Researcher: The target is a bacterial DUF5615 domain-containing protein: MNLRFLIDEDLPRSTAKMLAASGYGALDVRDIGLRGAKDREIFAYACQRNTVIVTADIGFASLGYLSFVSHAGIILLRLPAGISIKETNEILLLALRNLSGKEIANNIIVVDQRKIRIRRRKVR

The starting minibinder is: SRREYIERLAREAFSNEYALKAFLVLAYDSDDVAEIRREFIRRLERDPDDEIFGYSREGIIEFLRQ

Structure prediction before any mutation:
């Protein structure tokens, strides 16, 4: 099954384009009427469409419904301020090449410049 | 509107797993749709089945009543 991504607005618009060029399904929240949407609305959309959220917003890691509601996964980019668009996209693509849909589903994948961490969902 | 969308998700939730998930996210701890949430709980209480898409009905009720 091909992975599908929903790219949060705190990431470059080119990120969705890069993922699409790499063979993934990808949508930017700004292109589907979710510009300015709260994290809850973005997560609900992702759940309805079975898509993985890609975001730099640490707030997604603390949403109260993550332990109960199953989801396709969240990729949280923890990158330094001032990082280039090119570096951001390269880091994300490299991380995805090293992850399977099974590893992503229901989990929070924390990616920085050096490593990938998997925060597994607690069984409820 | 957001309310109309949530009402649609609630109607579809018993036959569509993804609609159920989206509904749970949007209705959880959300004052603007409290009536929709309460009616959904009443529907679960009347339904004889123990589970819907792998979620226990009691678990959903407890989650929504937080």
């Amino acid at each position: 099954m091909n992975l599908r991504f929903l790219i949060d607005e705190d990431l470059p618009r080119s990120t969705a384009k890069m993922l699409a060029a790499s063979g993934y399904g990808a949508l930017d929240v700004r292109d589907i009427g979710l510009r300015g949407a709260k994290d809850r609305e973005i997560f609900a959309y992702a759940c309805q469409r079975n898509t993985v959220i890609v975001t730099a917003d640490i707030g997604f890691a603390s949403l109260g419904y993550l332990s109960f509601v199953s989801h396709a996964g969240i990729i949280l980019l923890r990158l330094p301020a001032g990082i280039s668009i090119k570096e951001t996209n390269e880091i994300l693509l490299l991380a995805l090449r090293n992850l399977s849909g099974k590893e992503i589903a229901n989990n929070i994948i924390v990616v920085d410049q050096r490593k990938i961490r998997i925060r597994r969902r607690k069984v409820r | 509107s957001r309310r109309e969308y949530i009402e649609r998700l609630a109607r579809e939730a018993f036959s569509n797993e993804y609609a159920l998930k989206a509904f749970l996210v949007l209705a959880y701890d959300s004052d603007d749709v409290a009536e929709i949430r309460r009616e959904f709980i009443r529907r679960l209480e009347r339904d004889p089945d123990d589970e819907i898409f792998g979620y226990s009905r009691e678990g959903i009720i407890e989650f929504l009543r937080q």

Where do they meet?

Modeller: Mainly along the target's helical stretch from Arg40 to Gln48 and a neighbouring patch containing Tyr65, Phe68, Val69 and Ser70. The binder's second helix supplies much of the contact. All structures and outcomes here are computational estimates, and none has been measured.

Researcher: What does swapping binder Tyr28 to His do to the interaction?

Modeller: It is predicted to hold, so the starting design remains the working design. His loses the ring contacts with target Gly64 and Tyr65 but keeps the backbone hydrogen bond to Arg40, suggesting those ring contacts are dispensable.

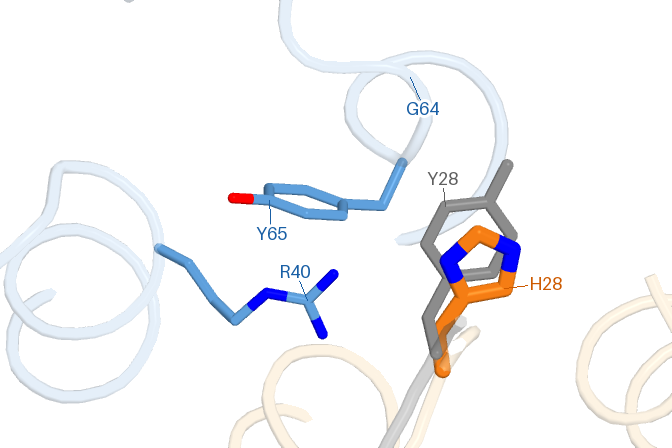
Tyr28 to His near Arg40, Gly64 and Tyr65, with the old side chain gray, the new one orange and target residues blue. The close-ups each come from a single predicted structure, whose polar contacts are dashed; some don't hold up in repeat predictions, and the text doesn't count them.

Researcher: Does binding go down with Tyr18 to Asn?

Modeller: No, predicted binding goes up, and the swap is kept. In the second helix, Tyr lay against target Gln48 and Asn50. The smaller Asn still touches Gln48 and hydrogen-bonds to its backbone, which may outweigh a bond lost between binder Lys21 and target Ser70.

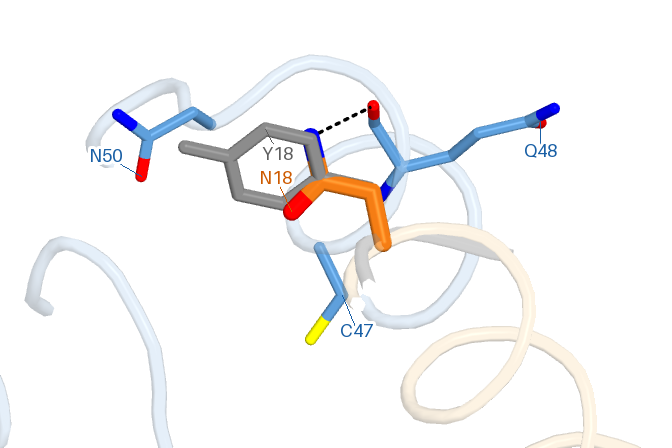
Tyr18 to Asn beside target Cys47, Gln48 and Asn50.

Researcher: What is the effect of Lys21 to Thr with Val25 to Met?

Modeller: Negative, and strongly so in the prediction, with no reliable placement of the binder. Lys21 touched target Cys47, Val69 and Ser70, while Val25 nestled among Arg40, Phe43, Ala44, Tyr65 and Val69. Met may crowd that pocket, but either swap could be responsible.

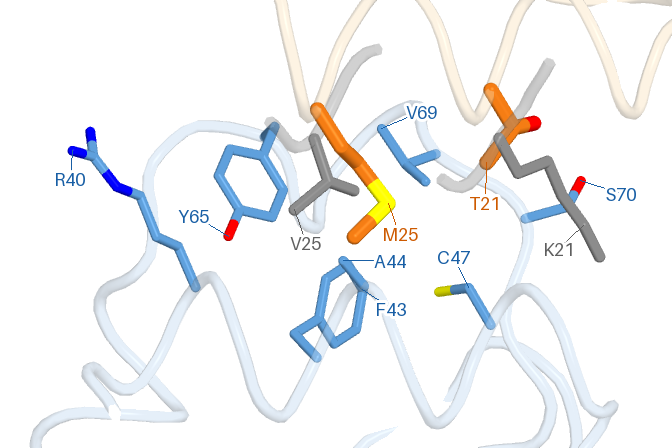
Lys21 to Thr and Val25 to Met, with target Phe43, Ala44, Cys47 and Val69.

Researcher: What do Leu26 to Gly and Tyr28 to Arg do together?

Modeller: They sharply loosen the modelled interaction, leaving the pose uncertain. Gly removes a side chain that covered target Arg40, Glu41 and Ala44, and Arg brings positive charge near Arg40. Either could hurt.

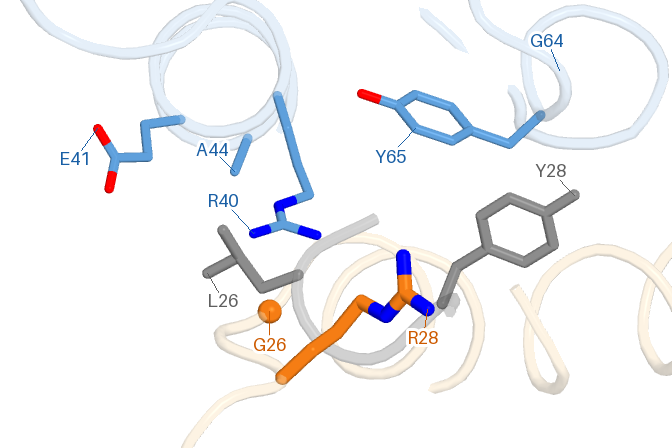
Leu26 to Gly and Tyr28 to Arg near target Arg40, Glu41, Ala44 and Tyr65.

Researcher: Does Gly59 to Asp lower binding?

Modeller: No, it is expected to stay level, and the working design is unchanged. In the fourth helix, Gly only grazed target Phe68. Asp rests against it, though a carboxylate probably gains little from an aromatic face. Binder Leu26 also loses touch with target Glu41.

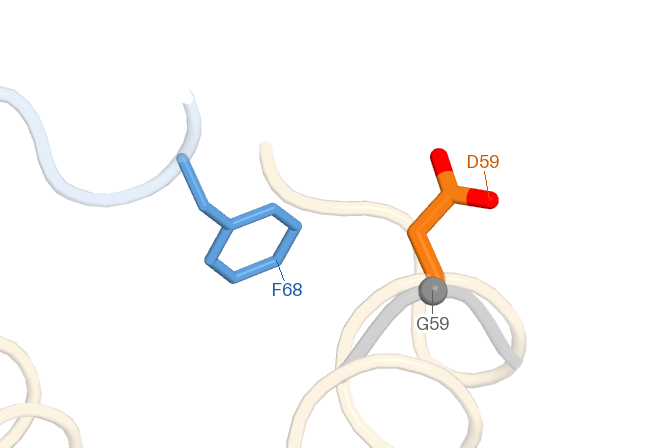
Gly59 to Asp beside target Phe68.

Researcher: What is the verdict on Val25 to Leu?

Modeller: Strongly negative in the prediction, with no dependable pose. Leu is hydrophobic too, but longer and differently branched. I infer that the pocket around target Phe43, Ala44 and Val69 needs a compact side chain, which also fits the Met variant.

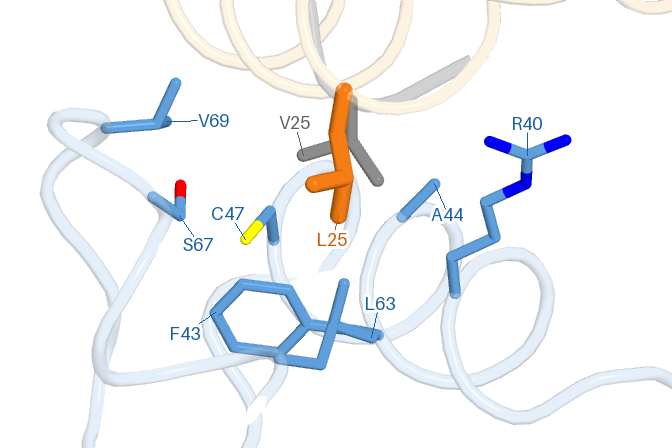
Val25 to Leu among target Arg40, Phe43, Ala44 and Val69.

Researcher: How does Asp29 to Gly affect the interaction?

Modeller: The predicted interaction loosens greatly, and the binder's placement becomes unclear. This loop Asp only brushed target Arg40, so direct contacts don't explain it. Its negative charge or its influence on loop shape might matter.

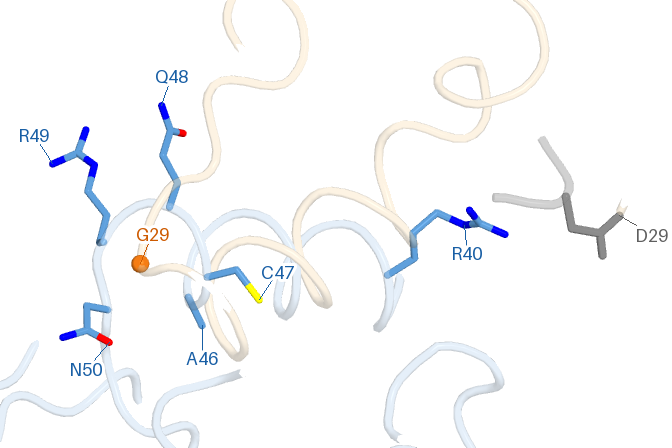
Asp29 to Gly laid onto the earlier design's pose, with target Arg40 and Ala46 to Asn50.

Researcher: Is binding reduced by Tyr5 to Trp?

Modeller: No, computed binding rises substantially, and Trp joins the working design. From the first helix, Tyr touched and hydrogen-bonded to target Gln48. Trp keeps a bond to Gln48 while spreading over Glu41, Ala44 and Tyr45. Its broader ring probably buries more of the target helix.

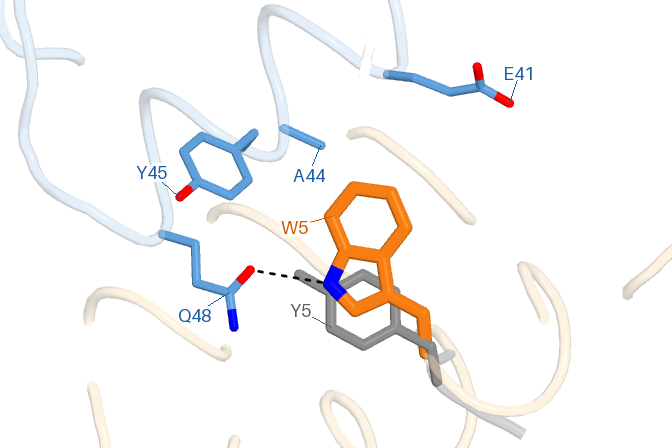
Tyr5 to Trp against target Glu41, Ala44, Tyr45 and Gln48.

Researcher: Briefly, what is the effect of Leu9 to Thr with Phe63 to Asp?

Modeller: Very negative, by prediction, and no trustworthy pose emerges. Leu9 leaned on target Gln48, and Phe63 on Tyr65, Phe68 and Val69. Both swaps make hydrophobic contacts more polar, and this variant cannot separate them.

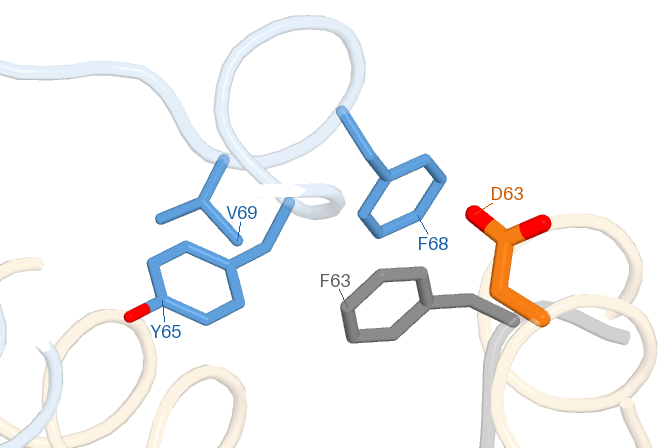
Phe63 to Asp laid onto the earlier design's pose, with target Tyr65, Phe68 and Val69.

Researcher: What do Lys21 to Thr and Tyr55 to His do to the interaction?

Modeller: They loosen it considerably in the model. Thr touches target Cys47 and Val69 but gives up Ser70. In the binder's loop, Tyr55 lay against target Phe68 and hydrogen-bonded to Ser70, whereas His bonds to Arg124 instead. Binder Phe63 also loses target Val69. The weakened hold on this patch may be the cause, though neither swap is isolated.

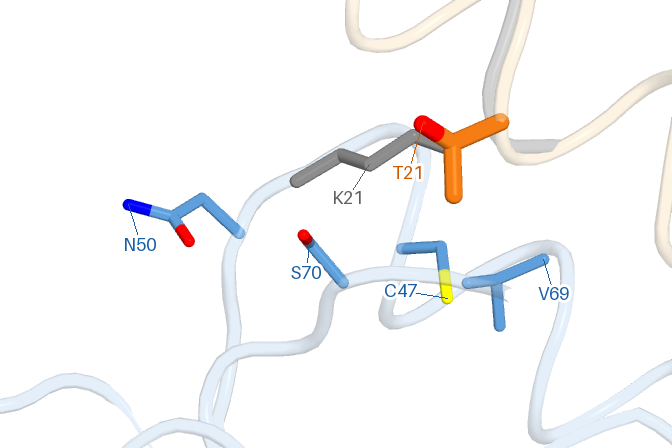
Lys21 to Thr near target Cys47, Val69 and Ser70.

Researcher: Does binding fall with Arg2 to Ala plus Lys21 to Asn?

Modeller: No, it is predicted to rise, and both are carried forward. Arg2, in the first helix, formed a salt bridge with target Glu41 but sat near the like-charged Arg40. Ala makes no lasting contact. Asn21 keeps Val69 and Ser70, adds Cys47 and hydrogen-bonds to Ser70's backbone.

Binder Leu26 gains a backbone hydrogen bond to target Arg40, although it and Trp5 lose Glu41, and binder Leu24 loses Phe68. Reduced repulsion, the new bonds or both could explain the gain.

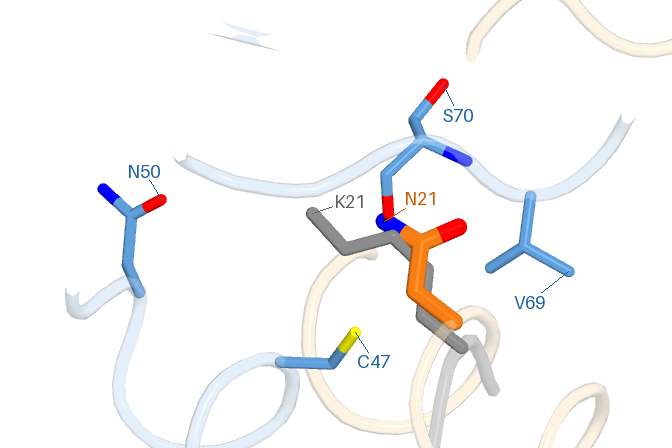
Lys21 to Asn near target Cys47, Val69 and Ser70.

Researcher: And Ile60 to Leu?

Modeller: Neutral, as predicted binding goes, so Ile stays. Both touch target Phe68 from the fourth helix, suggesting that either hydrophobic shape suits this spot.

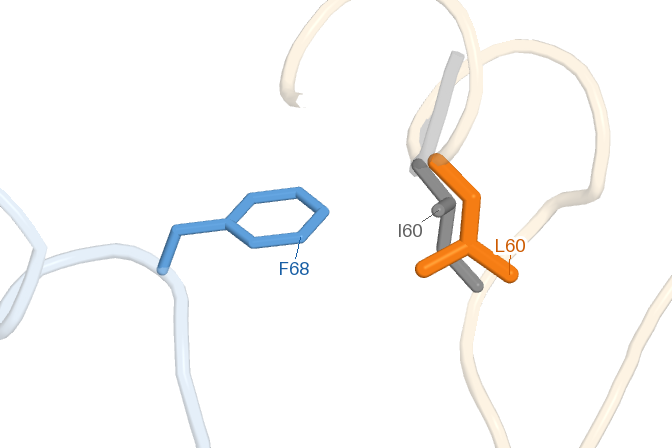
Ile60 to Leu beside target Phe68.

Researcher: What does Asn18 to Lys do to the interaction?

Modeller: It is expected to loosen markedly. Both residues touch target Gln48, so the contacts don't explain the drop. A long, positively charged side chain may be unwelcome here.

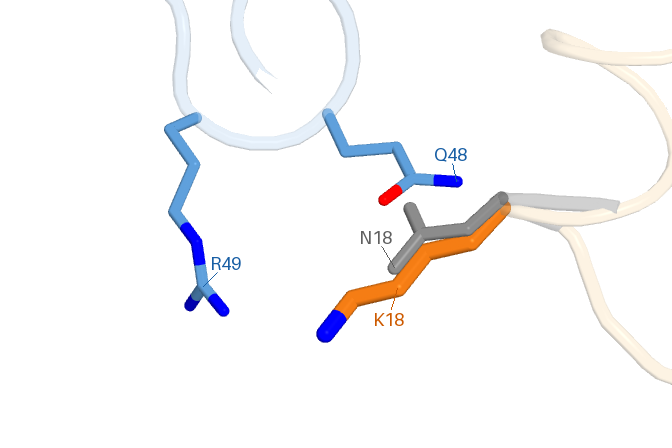
Asn18 to Lys near target Gln48 and Arg49, with the old binder laid onto the new pose.

Researcher: Does binding go down when Asn18 to Lys comes with Ser30 to Asp?

Modeller: Yes, predicted binding falls steeply. Lys now reaches target Asn50 as well as Gln48, while loop position 30 only skims Arg40 as either Ser or Asp. Binder Leu24 and Leu26 regain target Phe68 and Glu41, to no avail. Lys18 is the likely culprit, given its result alone.

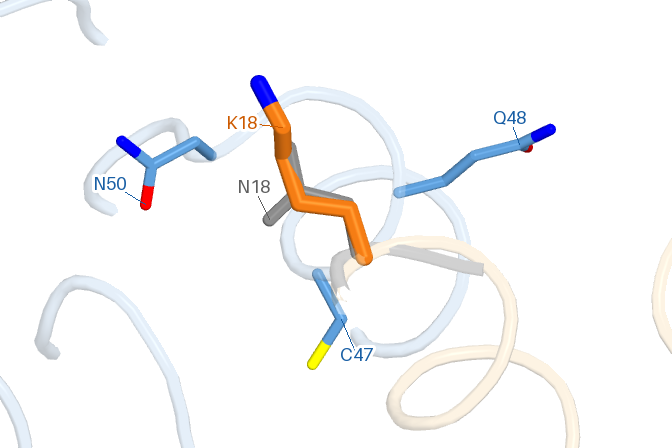
Asn18 to Lys near target Cys47, Gln48 and Asn50.

Researcher: What is the effect of Phe63 to Asp by itself?

Modeller: Heavily negative in the prediction, with the pose again unresolved. Replacing the ring against target Tyr65, Phe68 and Val69 is enough without changing binder Leu9. That hydrophobic patch probably accommodates a charge poorly.

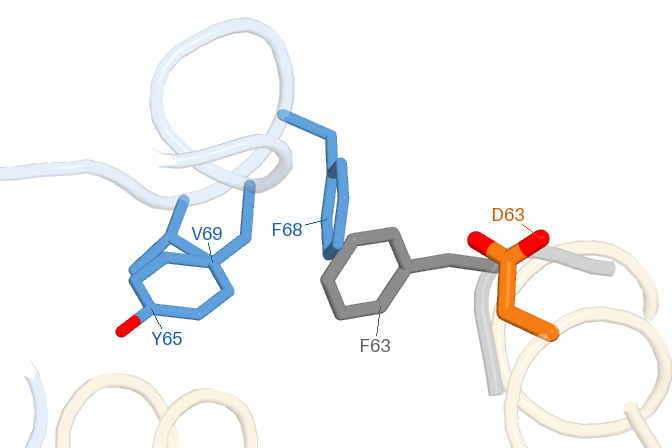
Phe63 to Asp with target Tyr65, Phe68 and Val69.

Researcher: How does the interaction respond to Asn21 to Gln?

Modeller: The modelled interaction weakens greatly. Gln still touches target Cys47, Val69 and Ser70, and binder Leu26 regains Glu41, but the hydrogen bond to Ser70's backbone disappears. The extra methylene may misplace the amide. That may be only part of the reason, since Lys served earlier without this bond.

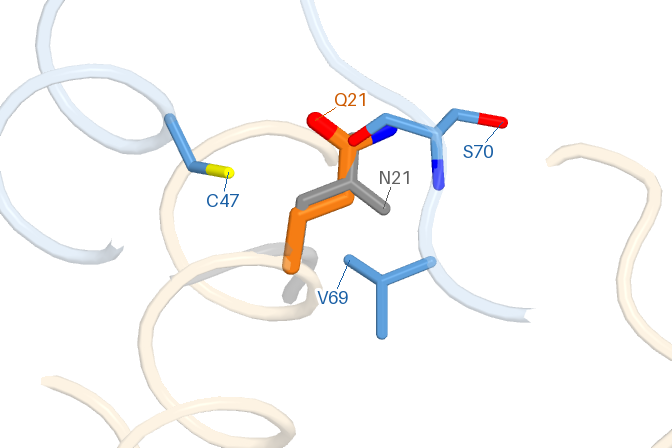
Asn21 to Gln near target Cys47, Val69 and Ser70.

Researcher: Which design comes out best overall?

Modeller: The one combining Arg2 to Ala, Tyr5 to Trp, Tyr18 to Asn and Lys21 to Asn. It is predicted to bind far better than the start, with a confidently modelled interface.

Its sequence is: SAREWIERLAREAFSNENALNAFLVLAYDSDDVAEIRREFIRRLERDPDDEIFGYSREGIIEFLRQ

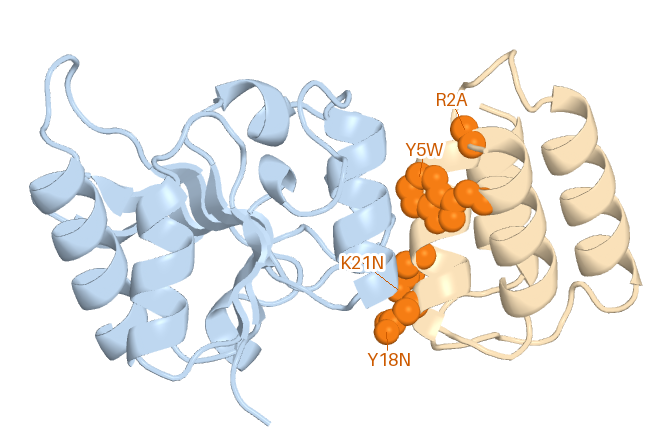
The final complex, with the target pale blue, the binder pale orange and side chains that differ from the start as orange spheres.

Researcher: What does this target want from a binder?

Modeller: The predictions favor a compact Val25 in the pocket by target Phe43, an aromatic Phe63 against Tyr65, Phe68 and Val69, and a broad Trp5 over Ala44 and Tyr45. They favor short amides at binder positions 18 and 21, beside target Gln48 and Ser70, and retaining Asp29. Binder Leu9, Leu26, Tyr55 and Ala2 are also worth keeping, though their evidence comes from paired swaps.

There is some latitude for His28, Asp59 or Leu60. The predictions argue against longer side chains at 25, Lys at 18, Gln at 21, Gly at 29 and Asp at 63.